# Tuning a minibinder against fission yeast Tum1

The starting design is a helical minibinder of 81 residues, set against Tum1, a probable 3-mercaptopyruvate sulfurtransferase from Schizosaccharomyces pombe. Every structure and outcome here is computed, and none has been confirmed by experiment.

Target sequence: MFSVGKKISFILPIKGVLQKLKDNAQKTVLLDATWYLPTDTKNGKKEYLESRLPGAQYFDIDEAKDHKNPLPHMLPPADEFASYVGKLGIDRNTNVIIYDRKGFFSSPRVFWTFKVFGHEHVFLFPNAFNAWKTEGLELETGEPRTPKPVVYEGAKLNKDLVASFDDIVKVIESPDAAGVHIVDARAHERFLGNVPESRPGLASGHIPTSINIPFTETTAAGITAPKPEEDLEKVFSSHGLTDKSVPIITSCGSGVTASVLFAALKECGFKDVRVYDESWSGYGKRANEDSSLLATGP

Starting binder sequence: DLTEVEKYIIMAYWLFEFAREYLEEGKYDRALQLVNLALKYAHRAHELSKKYGHTDLAEEAKRMIEEIEKLRQEIEDAMQS

The predicted pose of the binder on its target:
Amino acid sequence: MFSVGKKISFILPIKGVLQKLKDNAQKTVLLDATWYLPTDTKNGKKEYLESRLPGAQYFDIDEAKDHKNPLPHMLPPADEFASYVGKLGIDRNTNVIIYDRKGFFSSPRVFWTFKVFGHEHVFLFPNAFNAWKTEGLELETGEPRTPKPVVYEGAKLNKDLVASFDDIVKVIESPDAAGVHIVDARAHERFLGNVPESRPGLASGHIPTSINIPFTETTAAGITAPKPEEDLEKVFSSHGLTDKSVPIITSCGSGVTASVLFAALKECGFKDVRVYDESWSGYGKRANEDSSLLATGP
Amino acid sequence: DLTEVEKYIIMAYWLFEFAREYLEEGKYDRALQLVNLALKYAHRAHELSKKYGHTDLAEEAKRMIEEIEKLRQEIEDAMQS
Repeated sequence: MFSVGKKISFILPIKGVLQKLKDNAQKTVLLDATWYLPTDTKNGKKEYLESRLPGAQYFDIDEAKDHKNPLPHMLPPADEFASYVGKLGIDRNTNVIIYDRKGFFSSPRVFWTFKVFGHEHVFLFPNAFNAWKTEGLELETGEPRTPKPVVYEGAKLNKDLVASFDDIVKVIESPDAAGVHIVDARAHERFLGNVPESRPGLASGHIPTSINIPFTETTAAGITAPKPEEDLEKVFSSHGLTDKSVPIITSCGSGVTASVLFAALKECGFKDVRVYDESWSGYGKRANEDSSLLATGP
Repeated sequence: DLTEVEKYIIMAYWLFEFAREYLEEGKYDRALQLVNLALKYAHRAHELSKKYGHTDLAEEAKRMIEEIEKLRQEIEDAMQS
């Protein structure tokens, strides 16, 4: 039996996670992708070292990046991605299940990163710690194990999942003919241009033609889990996103919360979704120097 | 859907494998903590499988308990070396 027009969900409840742990034919690695804004007093690596889901490895968004690019969190080169995940014991055939302590915040960014480099056996586990505790399962504490490194072969960037600045310019130069929706995951006041950006040298406002869906509209209980699919469809349709074949580019401040929208849209069956990796961190600087790139207000 | 019994069997095996890895690294306190938790889950699976009449799962849980106890002895022996 198969589901026509709808893929098997990559967002797993705890029973789905346990089923993946049972699979003897394919290795599974749990990834803690916890990340906090630089202004936050919490530290994801420190929390991982104190406690984790049993056997979990830590994926550091700020380490697994393009170190030659001054913009935050830019995708690493494919060979550096391969080296990084290989050191975590992940090869091309590994089931990768990603969680973060906030629930559904930074784990979609890591999910998207794996998808970008062609890793298809990747899944999200929202609300992981509460679900684990509710099932009566204990966390692992103390010094984490050192995984045996493996070789990751075949990492290749999939351009169909990443948007460039040039892709954005094409859309705003021909908005009616482009037929592409640019969706901004940032808080509404940042989109409107009503508050300054925290990073210096960035314009306040948004990409012309873009619409604002703050990522929190797609989550439940704050940011602990995505909304159920039927509620997600209502969120997207209320913003005019009803045709699942129309291309969508998601953006935010630095690509983290744009990936939350990416995951929510893919769960709803949107076929062509890309993340604009530079997001406002790159675009906002250009818009500060060229007002034709900037819109403000509704 | 996973049964309550299968949940504990899966977790017992998952923890057993990491206890073995910690033993190989010489991290005996960590290995002992995980193997004891694995044993706790295996016993819970055995109790529940008997309660619910799942004969095949009860036999699997019994075999797991024996394997886990053997590993615990290996860890305890290594701690005394």

The binder's first helix supplies most of the interface. Its Ile10, Met11, Trp14 and Leu15 cover a hydrophobic patch that includes target Leu18, Leu21, Pro54, Trp132 and Leu137. Beside the patch, binder Glu6 and Lys7 form salt bridges with target Lys22 and Glu135, respectively.

Further along, binder Phe18, Glu21, Tyr22, Glu25 and Lys27 meet the target loop running from Glu140 to Thr146. On the binder's second helix, Leu37, Lys40 and Tyr41 gather around target Glu138. Each candidate is built from the running best, initially this design, and compared with it.

## 1. Leu37 to Arg

As a result of mutating Leu37 to Arg, predicted affinity toward the target falls. The arginine keeps the second helix's contact with target Glu138 and adds a salt bridge to it.

Elsewhere, binder Tyr8 gains contact with target Leu137, but binder Tyr22 loses its hydrogen bond to target Glu140 and its packing against Pro144, and binder Glu25 leaves target Arg145. The looser hold on this loop may outweigh the new charge pair. Leu37 stays.

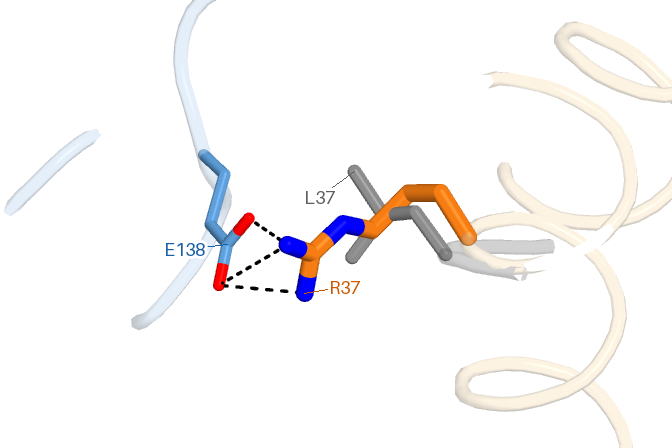
Leu37 to Arg beside target Glu138, with the old side chain in gray, the new one in orange and the target in blue. These views use one predicted model apiece and draw its polar contacts as dashes; the discussion ignores those that don't recur across predictions.

## 2. Glu6 to Tyr and Phe18 to Leu

This candidate combines Glu6 to Tyr with Phe18 to Leu. Predicted affinity for the target: much worse. Tyrosine gives up the salt bridge to target Lys22 and finds no lasting partner. The leucine keeps contact with target Gly55 and trades Arg145 for Pro54, while binder Trp14, Tyr22 and Lys27 also shed contacts. Either mutation could be responsible, and neither is kept.

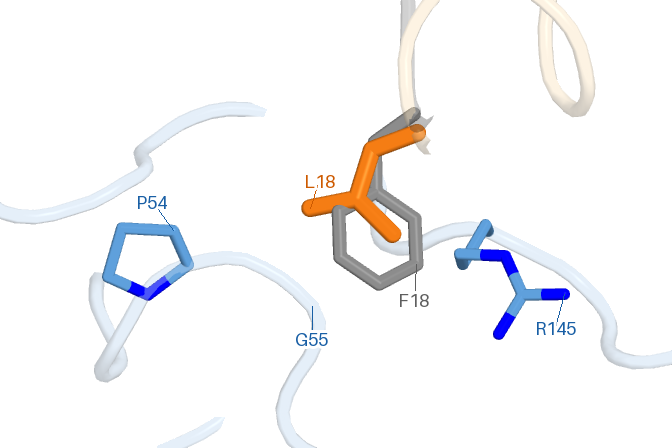
Phe18 to Leu with target Pro54, Gly55 and Arg145.

## 3. Phe18 to Leu and Tyr41 to Phe

Phe18 to Leu with Tyr41 to Phe has essentially no effect on predicted binding. The binder adopts a different pose, however, in which neither new side chain holds on to the target.

Tyr41 lies against target Leu137 and hydrogen-bonds to the backbone of Glu138, so removing its hydroxyl may release an anchor. Similar outcomes can conceal different arrangements. The starting design remains the running best.

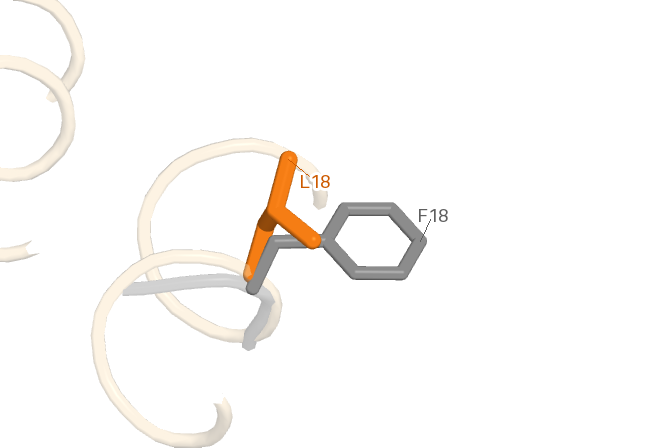
Phe18 to Leu, with the old binder overlaid on the new pose and no target residue near enough to draw.

## 4. Glu6 to Trp and Phe18 to Leu

With Glu6 to Trp and Phe18 to Leu, a great deal of predicted affinity is lost. Tryptophan rests against target Lys22 but cannot pair with its charge, while the leucine reaches target Pro54, Gly55 and Arg145.

Position 18 keeps its old partners, so suspicion falls on position 6, where both aromatic replacements remove an acid and add bulk. The candidate is discarded.

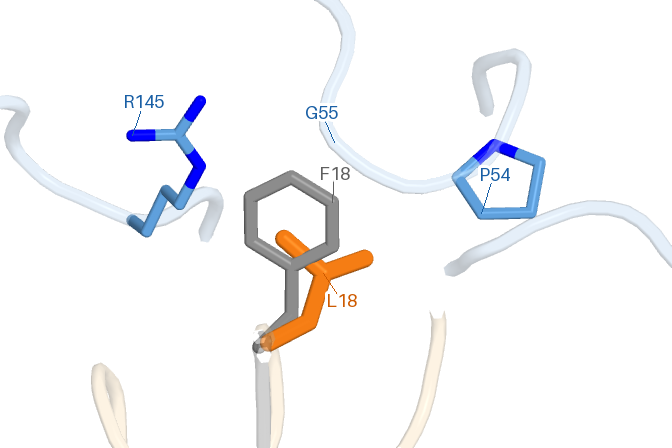
Phe18 to Leu among target Pro54, Gly55 and Arg145.

## 5. Glu17 to Asp

The mutation here is Glu17 to Asp. Predicted affinity for the target: improved. Neither acid makes a stable target contact from this first-helix position, so the effect appears indirect.

On the second helix, binder Arg30 gives up a salt bridge with target Glu140, escapes the like charge of target Arg52 and settles against Glu143. Binder Gln33 gains a hydrogen bond to target Thr141. These shifts may account for the gain, and the candidate becomes the running best.

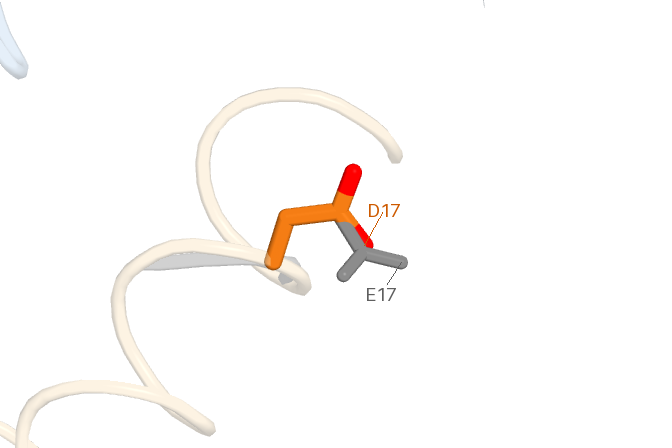
Glu17 to Asp, with no target residue near enough to draw.

## 6. Phe18 to Leu

Phe18 to Leu alone is roughly neutral for modelled binding. Leucine preserves the contacts with target Gly55 and Arg145 and adds Pro54, while binder Trp14 loses touch with target Leu30. This isolated change suggests that a smaller hydrophobic side chain can stand in for the ring, which strengthens the case against the earlier Glu6 mutations. The running best keeps Phe18.

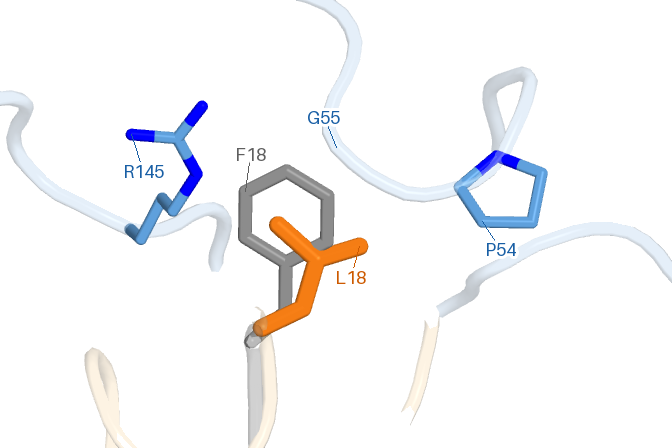
Phe18 to Leu next to target Pro54, Gly55 and Arg145.

## 7. Asp17 to Gln and Phe18 to Leu

As a result of Asp17 to Gln and Phe18 to Leu, predicted affinity is neither gained nor lost to any clear degree. Glutamine, like aspartate, has no persistent target partner, and the leucine sits as before. Binder Glu4 is no longer close to the like charge of target Glu135, without evident benefit. Position 17 seems not to require a charge. Neither mutation is carried forward.

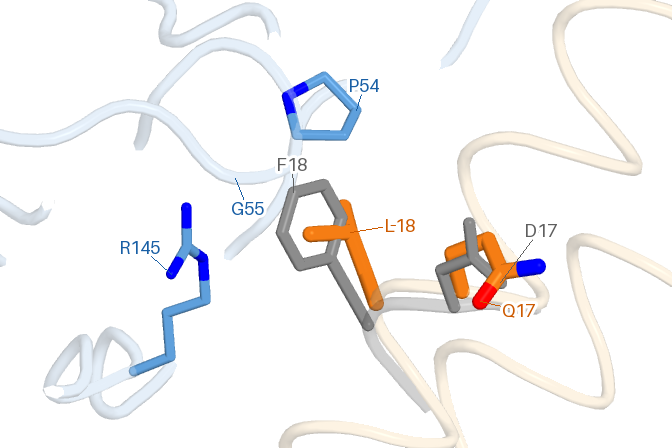
Phe18 to Leu and Asp17 to Gln, with target Pro54, Gly55 and Arg145.

## 8. Asp17 to Glu, Phe18 to Leu and Tyr41 to Trp

This candidate carries Asp17 to Glu, Phe18 to Leu and Tyr41 to Trp. Expected affinity for the target: sharply worsened. The binder cannot be placed reliably, so there are no new contacts to interpret. The larger indole may fit poorly where tyrosine meets target Leu137 and Glu138, although the loss of Asp17 could contribute. The running best is unchanged.

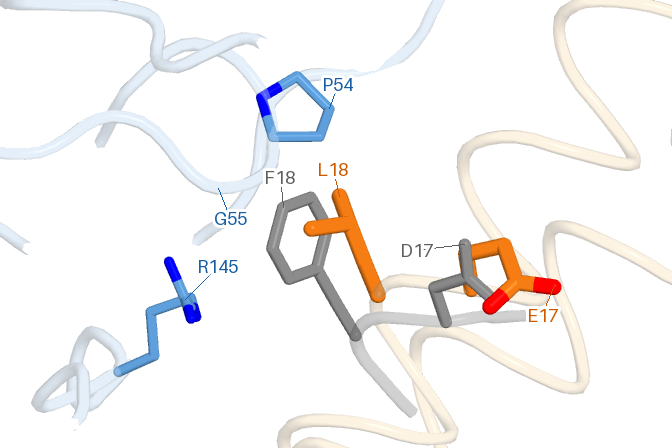
Phe18 to Leu and Asp17 to Glu, with target Pro54, Gly55 and Arg145.

## 9. Asp17 to Glu, Phe18 to Leu and Leu37 to Arg

Together, Asp17 to Glu, Phe18 to Leu and Leu37 to Arg have no appreciable effect on predicted binding. Arg37 again forms a salt bridge with target Glu138 and now hydrogen-bonds to the backbone of Leu139. Glu17 stays off the target, and the leucine at 18 keeps its usual partners.

Possibly offsetting the new bonds, binder Lys7, Trp14 and Leu34 lose packing against target Leu137, Leu30 and Glu140, respectively. Since Arg37 alone is unfavorable, its effect seems to depend on the surrounding sequence. Nothing is kept.

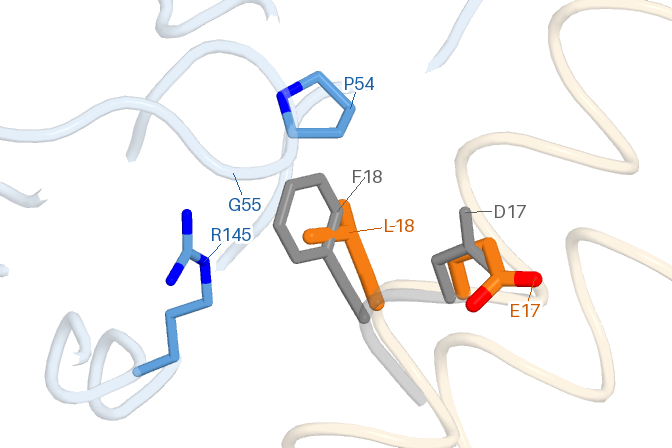
Phe18 to Leu and Asp17 to Glu, shown with target Pro54, Gly55 and Arg145.

## 10. Met11 to Leu, Asp17 to Glu and Phe18 to Leu

With Met11 to Leu, Asp17 to Glu and Phe18 to Leu, predicted affinity drops steeply. No dependable binding arrangement emerges.

In the running best, Met11 nestles among target Leu18, Trp132 and Leu137, where a flexible, unbranched chain may fit better than branched leucine. The other two mutations are tolerated in candidate 9, making position 11 the likeliest cause. The candidate is dropped.

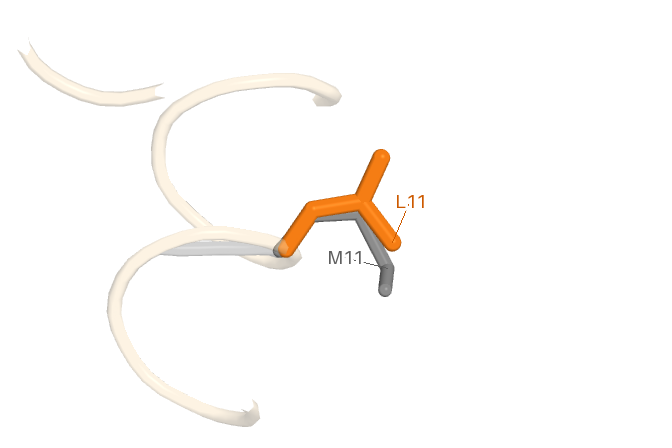
Met11 to Leu, with the old binder overlaid on the new pose and no target residue near enough to draw.

## 11. Tyr13 to Leu, Asp17 to Glu and Phe18 to Leu

The mutations are Tyr13 to Leu, Asp17 to Glu and Phe18 to Leu. Predicted affinity for the target: slightly improved. On the first helix, Leu13 grazes target Asn24, whereas tyrosine has no consistent contact. Glu17 remains unpartnered, and binder Leu18 lies against target Pro54, Gly55 and Arg145.

Binder Lys27 loses its packing with target Glu143, and binder Gln33 its hydrogen bond to target Thr141, so the contacts do not explain the small gain. All three mutations enter the running best.

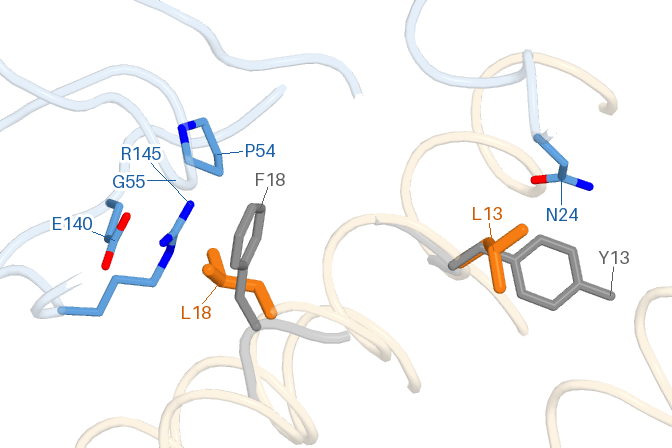
Phe18 to Leu and Tyr13 to Leu, with target Asn24, Pro54, Gly55, Glu140 and Arg145.

## 12. Lys7 to Arg and Leu13 to Tyr

Lys7 to Arg with Leu13 to Tyr is strongly unfavorable for modelled binding. Arginine retains the salt bridge to target Glu135, but loses lysine's hydrogen bond to that residue's backbone and its contact with target Leu137. Tyr13 only brushes target Asn24, as leucine does.

Shape may therefore matter alongside charge at position 7, though the two mutations are not separated here. Both are rejected.

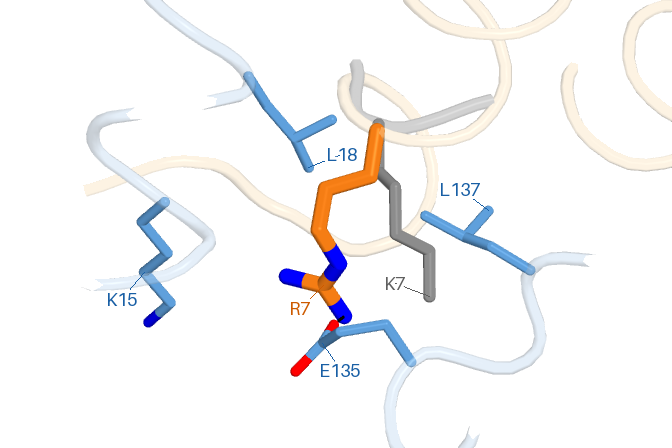
Lys7 to Arg with target Lys15, Leu18, Glu135 and Leu137.

## 13. Leu13 to Tyr and Leu15 to Met

As a result of Leu13 to Tyr and Leu15 to Met, computed affinity declines. Tyr13 now lies against target Asn24 and hydrogen-bonds to it, and Met15 keeps leucine's contact with target Pro54. Binder Leu18, however, loses target Arg145. A hydrogen bond at the rim competes with water and may not repay disturbed packing. Both leucines stay.

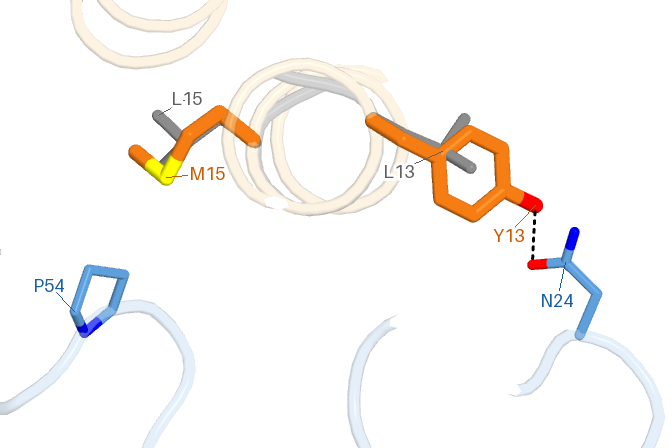
Leu13 to Tyr and Leu15 to Met, with target Asn24 and Pro54.

## 14. Leu34 to Met and Met64 to Leu

This candidate pairs Leu34 to Met with Met64 to Leu. Predicted affinity for the target: improved. On the second helix, Leu34 only skims target Glu140, whereas the longer methionine packs against it. Binder Lys27 also regains its packing with target Glu143.

Position 64, on the third helix, has no sustained target contact with either side chain. The added reach at 34 is a plausible explanation, but an effect of Leu64 within the binder cannot be excluded. Both join the running best.

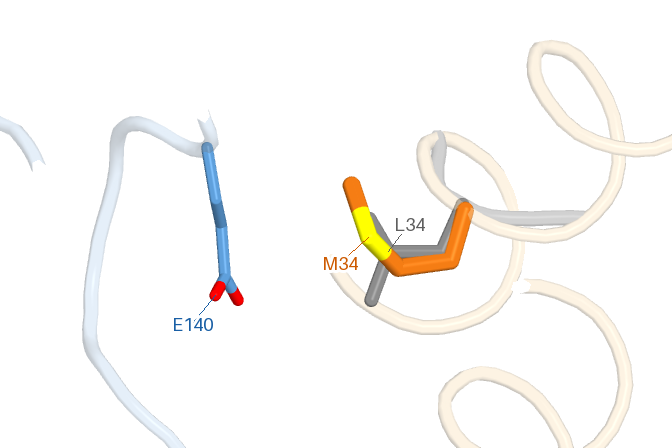
Leu34 to Met beside target Glu140.

## 15. Trp14 to His, Glu25 to His and Met34 to Ala

Trp14 to His, Glu25 to His and Met34 to Ala are together highly unfavorable for predicted binding. His14 keeps the hydrogen bond to the backbone of target Pro54 but loses tryptophan's packing against Leu21 and Thr28. His25 gives up target Arg145 and the backbone bond to Thr146, which it now scarcely reaches. Ala34 falls short of target Glu140.

Binder Ile10 and Tyr22 also lose contacts, and new ones from Tyr8 and Arg44 apparently cannot compensate. The loss cannot be assigned to one mutation, and none is kept.

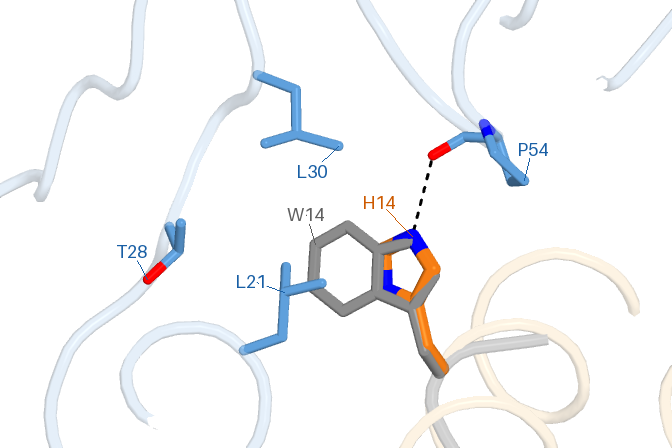
Trp14 to His with target Leu21, Thr28, Leu30 and Pro54.

## What this target wants from a binder

The best design overall is candidate 14, which is predicted to bind far better than the start. Its net changes are Tyr13 to Leu, Phe18 to Leu, Leu34 to Met and Met64 to Leu.

Final binder sequence: DLTEVEKYIIMALWLFELAREYLEEGKYDRALQMVNLALKYAHRAHELSKKYGHTDLAEEAKRLIEEIEKLRQEIEDAMQS

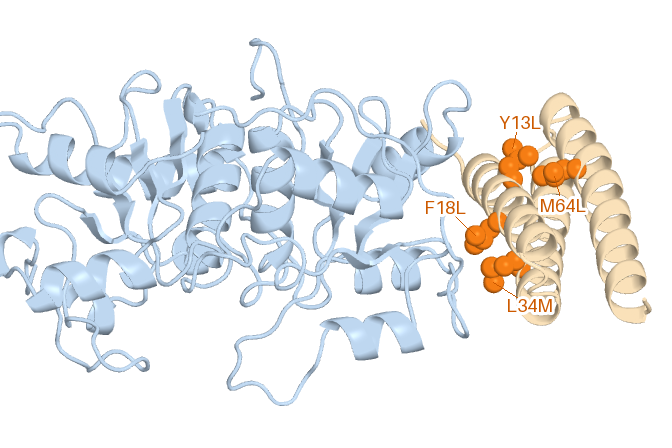
The final complex, with the target in pale blue, the binder in pale orange and the side chains that differ from the start as orange spheres.

The predictions favor a hydrophobic first-helix face over the target patch around Leu18, Leu21 and Pro54. That face consists of Ile10, a flexible Met11, a large Trp14 and Leu15, with lysine at binder position 7 to engage both the charge and the backbone of target Glu135. Binder position 18 accepts leucine or phenylalanine, and leucine appears preferable to tyrosine at 13.

Along the target's loop, the favored design uses Glu21 for a salt bridge to target Arg145, and Tyr22, Glu25, Lys27 and Tyr41 for hydrogen bonds to the target backbone. Binder Lys40 pairs with target Glu138, and binder Met34, introduced together with Leu64, reaches target Glu140.

The predictions disfavor candidates with aromatics at binder position 6, arginine at 7, leucine at 11, methionine at 15, tryptophan at 41, or histidines at 14 and 25 with alanine at 34, although all of these appear only alongside other mutations. They also suggest that a new salt bridge or hydrogen bond is worth little when existing contacts loosen around it.